Substitutions in a minibinder against ribosomal protein uL14

The target is large ribosomal subunit protein uL14 from Petrotoga mobilis.

Target sequence: MVQLESKIRVADNSGAKVLRVIKVLGGFHKSKGTVGDTVVCSVREAIPHTDLKKGQVVQAVIVRTKKEIRRKDGTYIRFDDNAAVLIDKNKLPLGTRVFGPVAREVREKGYAKIASLAKEVW

Starting binder sequence: DDINEEVEEVIEEFEKAMRKGPSERELERLEKKIERILKKVERKARKIKEGSRRGRRERNNLEFAKEFLSEEIEELRKARRQ

Folding the sequences together gives this model.
């Protein structure tokens, strides 16, 4: 689970490196998010001379969490980090590459393009 | 940019207030603050020159903030009516 005010790593080549979670979408004043959830964030670190800058408010999809995810088939999965991929207003990735594995819930929630850019979907 | 900081601050302030149960006075204050910032975002978005990828991306960021703030203020107004 990723909580409000948490820092989260960016898993794409959008130009942002670290985000801070401001709001979790998809529920009434939701305080925690997991893979496949959309979050509103501020950019805390960005690569110099990119289109993104520190302090900018962006939208992102959580693609990995350290907290275990319970699957309907009775399995549990977890990742080594908390990570997200930035999206635009049309819910498409801002970058062209996704780094590291992506939870299958991302595809199930309708973010198929993000999943297709990943080398592994868990 | 000062507008990015204002947007981030008001979003955080509203989310924190809603979680801990704001008073009617706090809701009214937040509503006015959000309205003021929304007008600033709208004005700045109209003035962005779209001749570059950076300009288009900045305008898209401001349009997203506008849509989000508009949804937040509607949620706030519903909370005040109950």
């Amino acid at each position: 689970m990723v909580q409000l005010e948490s820092k989260i790593r960016v898993a794409d080549n959008s130009g942002a490196k670290v985000l801070r979670v401001i709001k979790v979408l998809g529920g009434f004043h939701k305080s925690k998010g997991t893979v496949g959830d959309t979050v509103v964030c501020s950019v805390r670190e960005a690569i110099p001379h990119t289109d993104l800058k520190k302090g900018q408010v962006v939208q992102a999809v959580i693609v990995r969490t350290k907290k275990e995810i319970r699957r309907k088939d009775g399995t549990y999965i977890r990742f080594d980090d908390n990570a997200a991929v930035l999206i635009d207003k049309n819910k498409l990735p801002l970058g062209t590459r996704v780094f590291g594995p992506v939870a299958r819930e991302v595809r199930e929630k309708g973010y198929a393009k993000i999943a297709s850019l990943a080398k592994e979907v868990w | 940019d000062d507008i990015n900081e204002e947007v981030e601050e008001v979003i955080e302030e509203f989310e924190k207030a809603m979680r801990k149960g704001p008073s009617e006075r706090e809701l009214e204050r937040l509503e006015k603050k959000i309205e003021r910032i929304l007008k600033k975002v709208e004005r700045k978005a109209r003035k962005i020159k779209e001749g570059s990828r950076r300009g288009r991306r900045e305008r898209n960021n401001l349009e997203f903030a506008k849509e989000f703030l508009s949804e937040e203020i509607e949620e706030l107004r519903k909370a005040r009516r109950q």

All complexes described here are computed models, so every binding outcome is a prediction rather than a measurement.

1. What do F14L and R57H do to the starting binder, whose Phe14 rests on target His29 and whose Arg57 forms a salt bridge with target Asp51? The mutant ranks higher and becomes the current lead. Leu14 has no steady contact, while His57 lies against Asp51 and hydrogen-bonds to it. A salt bridge there seems dispensable, though neither substitution can be credited alone.

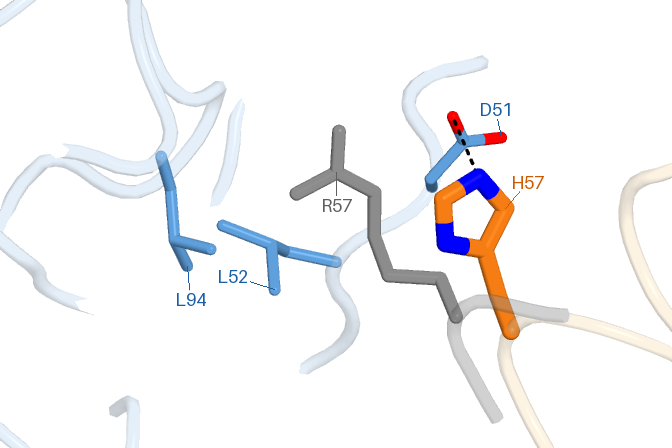
R57H near target Asp51, Leu52 and Leu94, with the old side chain gray, the new one orange and target residues blue. These views use one predicted model apiece and draw its polar contacts as dashes; the text counts only contacts that most of the models share.

2. Binder Lys20 and Asn60 make no lasting contact with the target, so how do K20R and N60F fare? They bring a predicted loss and are dropped. Neither new side chain engages the target, and binder Met18 loses touch with target Phe28, which may contribute.

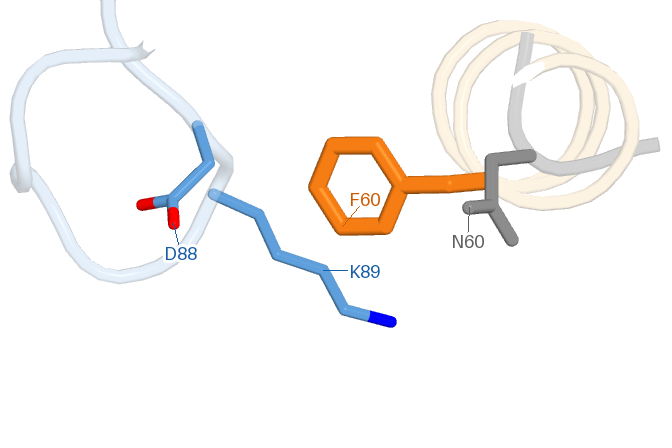
N60F beside target Asp88 and Lys89.

3. How does N4F compare, given that binder Asn4 sits against target Gly55 and Gln56? It ranks about level, and the current lead stays. Phe4 rests on target Val57 instead, and small shifts occur elsewhere, suggesting an even exchange of contacts.

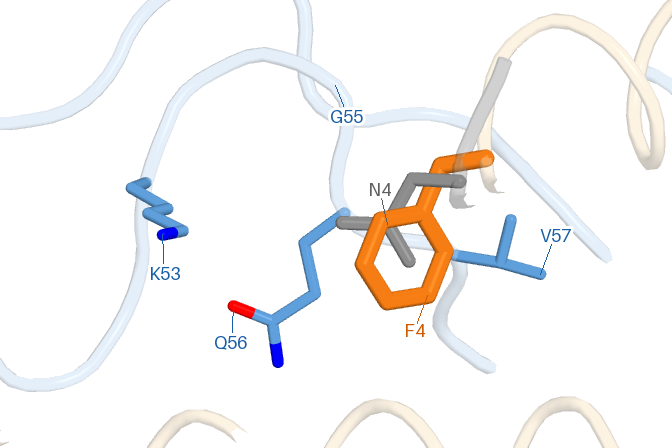
N4F with target Lys53, Gly55, Gln56 and Val57.

4. What follows from E12Y and E15Q, when binder Glu12 pairs with target Arg20 and touches Ile22, and binder Glu15 pairs with target Lys23 and hydrogen-bonds to His29? This mutant underperforms in silico and is set aside. Tyr12 meets target Glu5, Ile22 and the Val21 backbone, while Gln15 touches target Leu4. These neutral side chains probably cannot make up for the lost salt bridges to a basic surface.

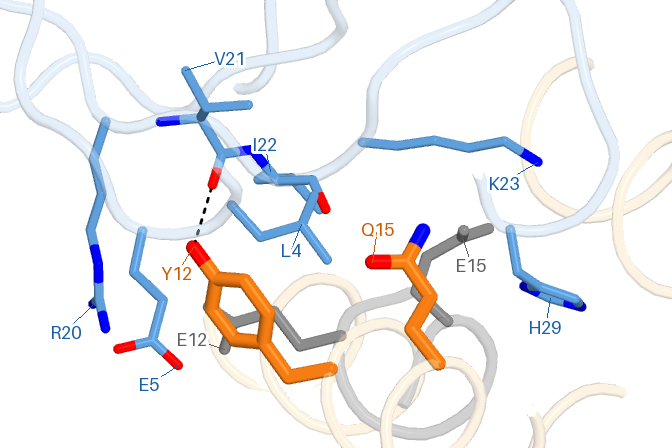
E12Y and E15Q among target residues including Glu5, Arg20, Lys23 and His29.

5. Binder Glu8 forms salt bridges with target Arg20 and Arg44 and a hydrogen bond with Ser42, while binder Glu12 shares Arg20, so what do E8S and E12D do? The ranking hardly moves, and neither is kept. Ser8 only grazes target Gly55, and Asp12 has no stable partner. The binder shifts, however, pairing its Glu15 with target Arg20 and its Arg19 with target Glu5, which may compensate.

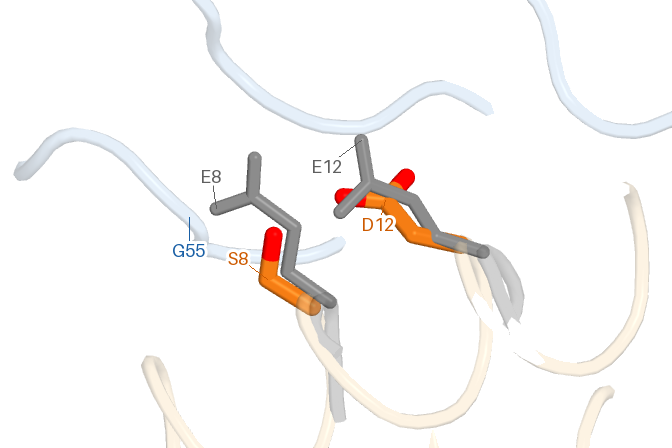
E8S and E12D near target Gly55, with the old binder laid onto the new pose.

6. What happens with N4T, N61W and F68Q, where the original residues touch target Gly55 and Gln56, Gln56 alone, and Lys23 and Val40, respectively? A large predicted loss rules the mutant out. Its placement on the target is too uncertain to yield contacts. Crowding by tryptophan or a polar group beside Val40 could be responsible, but the effects cannot be separated.

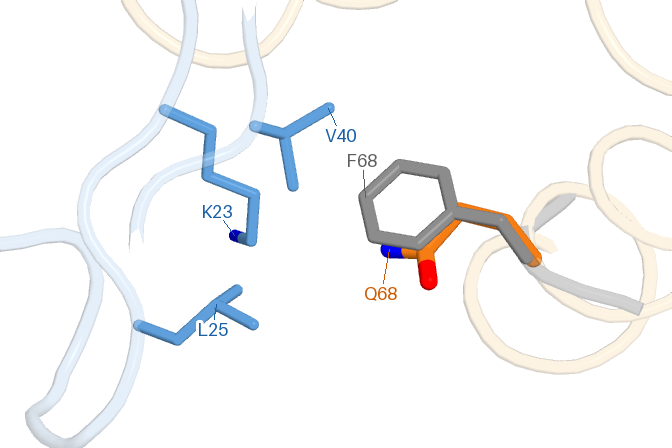
F68Q near target Lys23, Leu25 and Val40, with the mutant laid onto the earlier design's pose.

7. Binder Glu75 has no regular partner on the target in the current lead, so how does the shortening in E75D play out? The mutant ranks lower and is discarded. No reliable binding arrangement emerges, and the contacts offer no explanation.

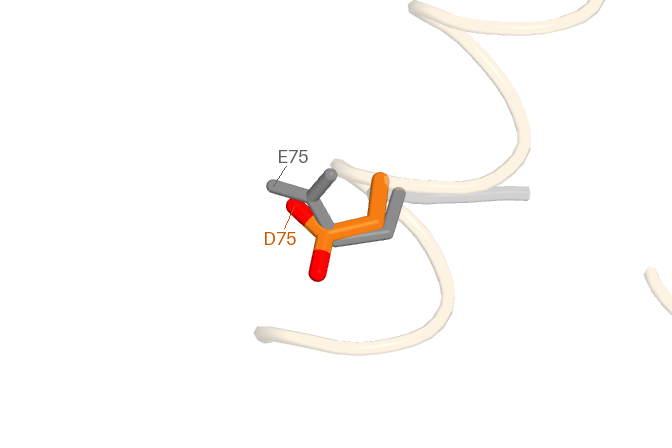
E75D, with no target residue close enough to be drawn.

8. How do N4F and N61L fare together, replacing binder asparagines that both touch target Gln56, with Asn4 also reaching target Gly55? The pair outperforms the current lead in silico and is carried forward. Both keep Gln56, while Phe4 adds target Val57 and Leu61 adds target Val58. Since N4F alone changes little, Leu61 probably makes the difference, by itself or with Phe4, by matching this valine-rich strand with nonpolar surface.

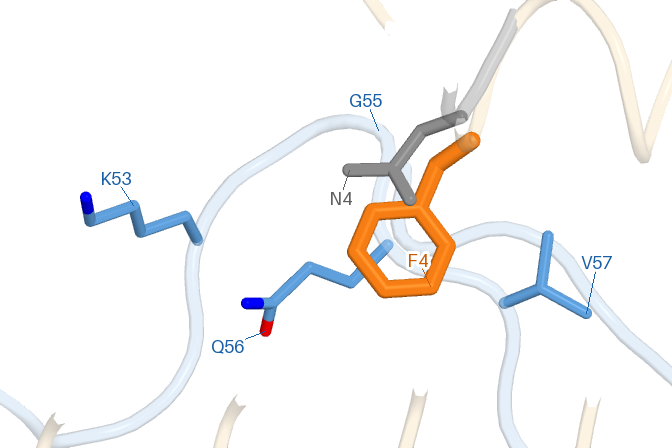
N4F alongside target Lys53, Gly55, Gln56 and Val57.

9. What does E75D do in this newer background, where binder Glu75 just brushes target His29? The prediction is essentially unchanged, so glutamate stays. Asp75 makes no steady contact. The contrast with mutant 7 suggests that a substitution's effect depends on the rest of the interface.

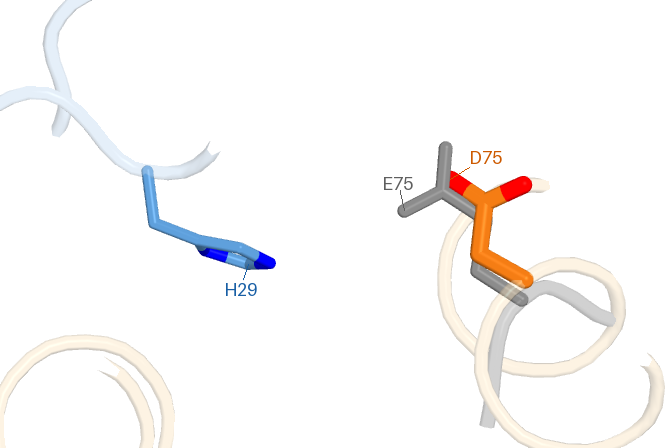
E75D near target His29.

10. Binder His57 lies on target Asp51 and Leu52, binder Asn60 has no partner, and binder Glu72 pairs with target Lys23, so what comes of H57L, N60F and E72D? The result is a predicted gain, and all three enter the current lead. Leu57 keeps both neighbors, Phe60 reaches target Asp88, and Asp72 preserves the salt bridge. Binder Phe64 and Phe68 also pick up target Val58 and Leu25, respectively. Broader packing is a plausible cause, though no single substitution is isolated.

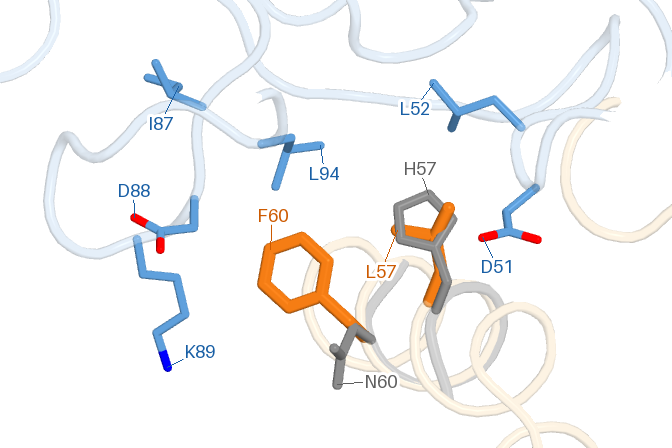
H57L and N60F with target residues including Asp51, Leu52 and Asp88.

11. How do E8Y, M18Y and F60Y compare, replacing the binder's partners for target Arg20 and Arg44, for Phe28 and His29, and for Asp88, respectively? The mutant roughly ties with the current lead and is not adopted. Tyr8 gives up the salt bridges but covers target Ile22, Ser42, Gly55 and Val57. Tyr18 and Tyr60 retain their neighbors, and Tyr60 adds a hydrogen bond to the backbone of target Lys89. The new contacts may offset the lost charge pairing.

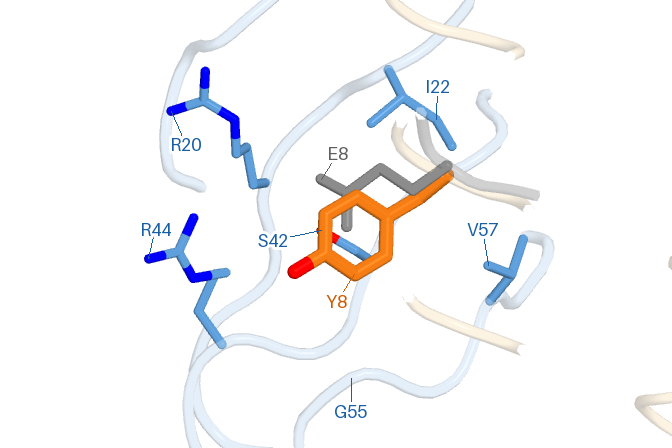
E8Y among target Arg20, Ile22, Ser42, Arg44, Gly55 and Val57.

12. What is the effect of M18L, L57I and E58A, when binder Met18 rests on target Phe28 and His29, Leu57 on target Asp51 and Leu52, and Glu58 only lightly on target Gln56? This combination ranks far lower and is dropped. Leu18 keeps both partners, but Ile57 loses Leu52, Ala58 has no steady contact, and binder Glu15 lets go of His29. The altered branching at 18 or 57 may fit poorly despite the similar chemistry.

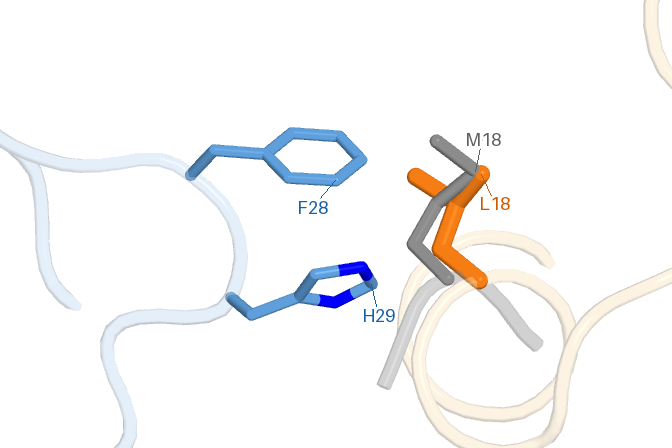
M18L against target Phe28 and His29.

13. Binder Ile11 nestles against target Ile22 and Lys23, so how does its isomer do in I11L? The predicted loss is large, and isoleucine stays. Leu11 touches only Ile22, while binder Glu12, Phe64 and Phe68 lose contact with target Ile22, Val40 and Lys23, respectively. Isoleucine's exact shape probably helps seat both the first and third helices.

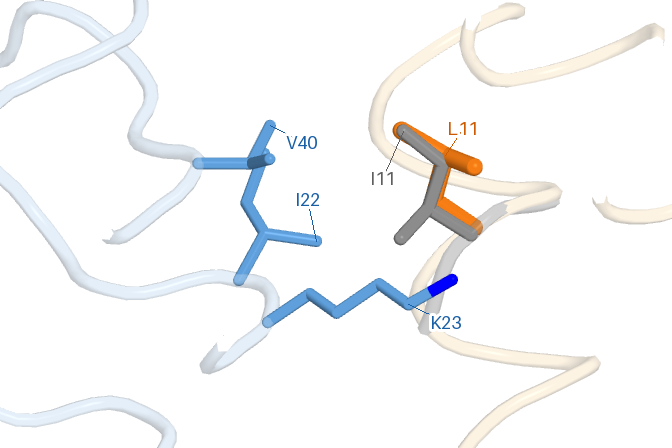
I11L with target Ile22, Lys23 and Val40.

14. What about I11Y, E12Y and F68D, where binder Ile11 touches target Ile22 and Lys23, Glu12 pairs with target Arg20, and binder Phe68 covers target Lys23, Leu25 and Val40? In silico the mutant underperforms by a wide margin, and none is retained. Tyr11 keeps its neighbors, Tyr12 moves to target Glu5, and Asp68 pairs with Lys23, while binder Glu15 loses target Lys23 and His29. Lost nonpolar packing and rearranged salt bridges may both contribute.

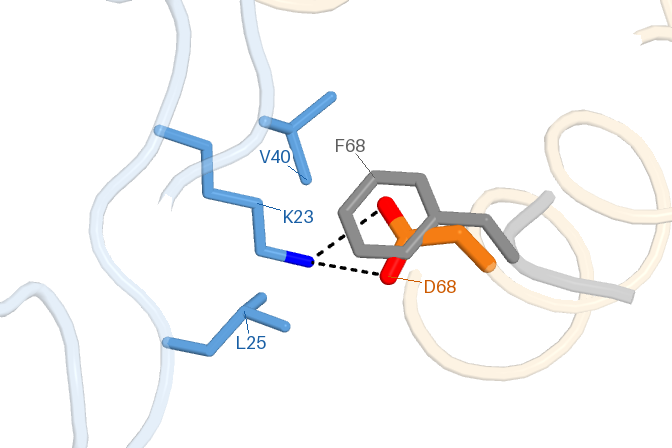
F68D beside target Lys23, Leu25 and Val40.

15. How does F68V fare alone, removing the binder ring that lies across target Lys23, Leu25 and Val40? It ranks higher, and this mutant becomes the current lead. Val68 only skims Lys23 and Val40, so the contacts do not explain the gain. Perhaps a smaller nonpolar group lets the helix settle more comfortably.

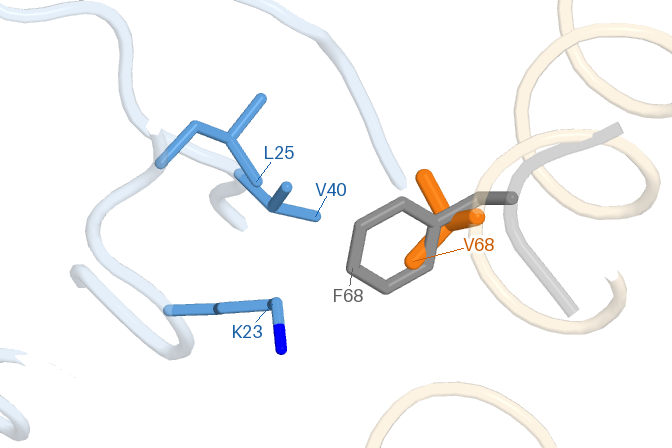
F68V beside target Lys23, Leu25 and Val40.

16. Binder Arg19 grazes target Leu4, His29 and Ser31, and binder Lys49 occupies a loop with no steady target contact, so what do R19N and K49P change? There is no clear predicted gain or loss, and the current lead stands. Asn19 hydrogen-bonds to the His29 backbone, while Pro49 finds no partner. Both positions appear peripheral.

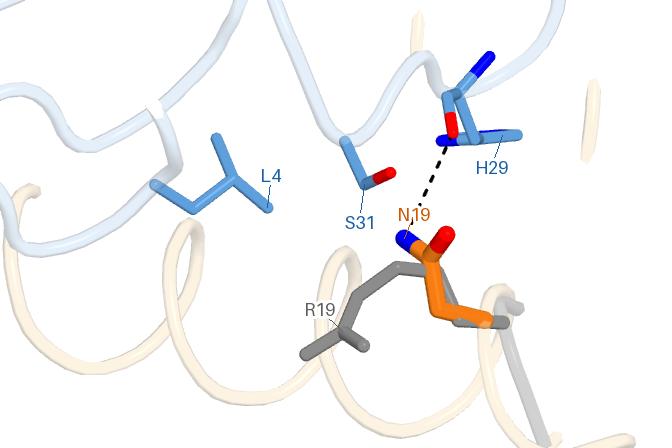
R19N near target Leu4, His29 and Ser31.

The best design overall is mutant 15, which carries N4F, F14L, R57L, N60F, N61L, F68V and E72D. It ranks far higher than the starting binder, and its interface is modeled with confidence.

Final binder sequence: DDIFEEVEEVIEELEKAMRKGPSERELERLEKKIERILKKVERKARKIKEGSRRGRLERFLLEFAKEVLSEDIEELRKARRQ

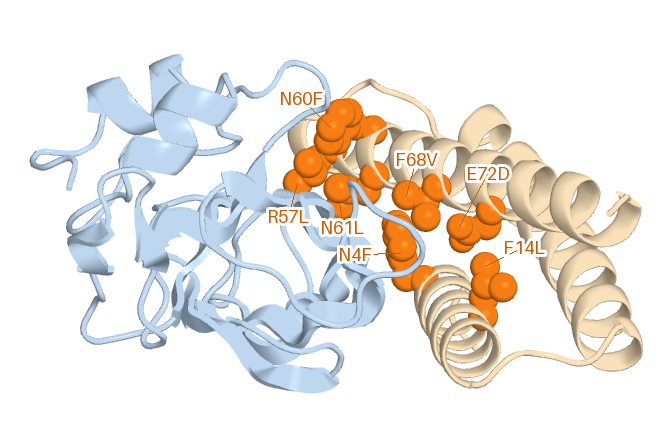
The final complex, with the target pale blue, the binder pale orange and side chains that differ from the start as orange spheres.

On the binder's first helix, the predictions favor isoleucine at 11 against target Ile22 and Lys23. Around it, glutamates at 8, 12 and 15 meet target Arg20, Arg44 and Lys23, although Glu8 and Glu12 can be replaced in some combinations without a predicted loss. Methionine at 18 lies on target Phe28 and His29.

On the third helix, they favor mostly nonpolar side chains: leucine at 57 on target Asp51 and Leu52, leucine at 61 on target Gln56 and Val58, phenylalanine at 64 on target Val40, Val58 and Gln59, and a small valine at 68. Phenylalanines at 4 and 60 accompany gains only in combination with other substitutions. At the edges, binder Arg53, Glu67 and Asp72 pair with target Asp51, Lys89 and Lys23, respectively.

The clearest thing to avoid is reshaping position 11, even to leucine. Combined substitutions also argue, less directly, against neutralizing 12 and 15 together, placing polar or charged residues at 68, and changing the branching at 18 and 57.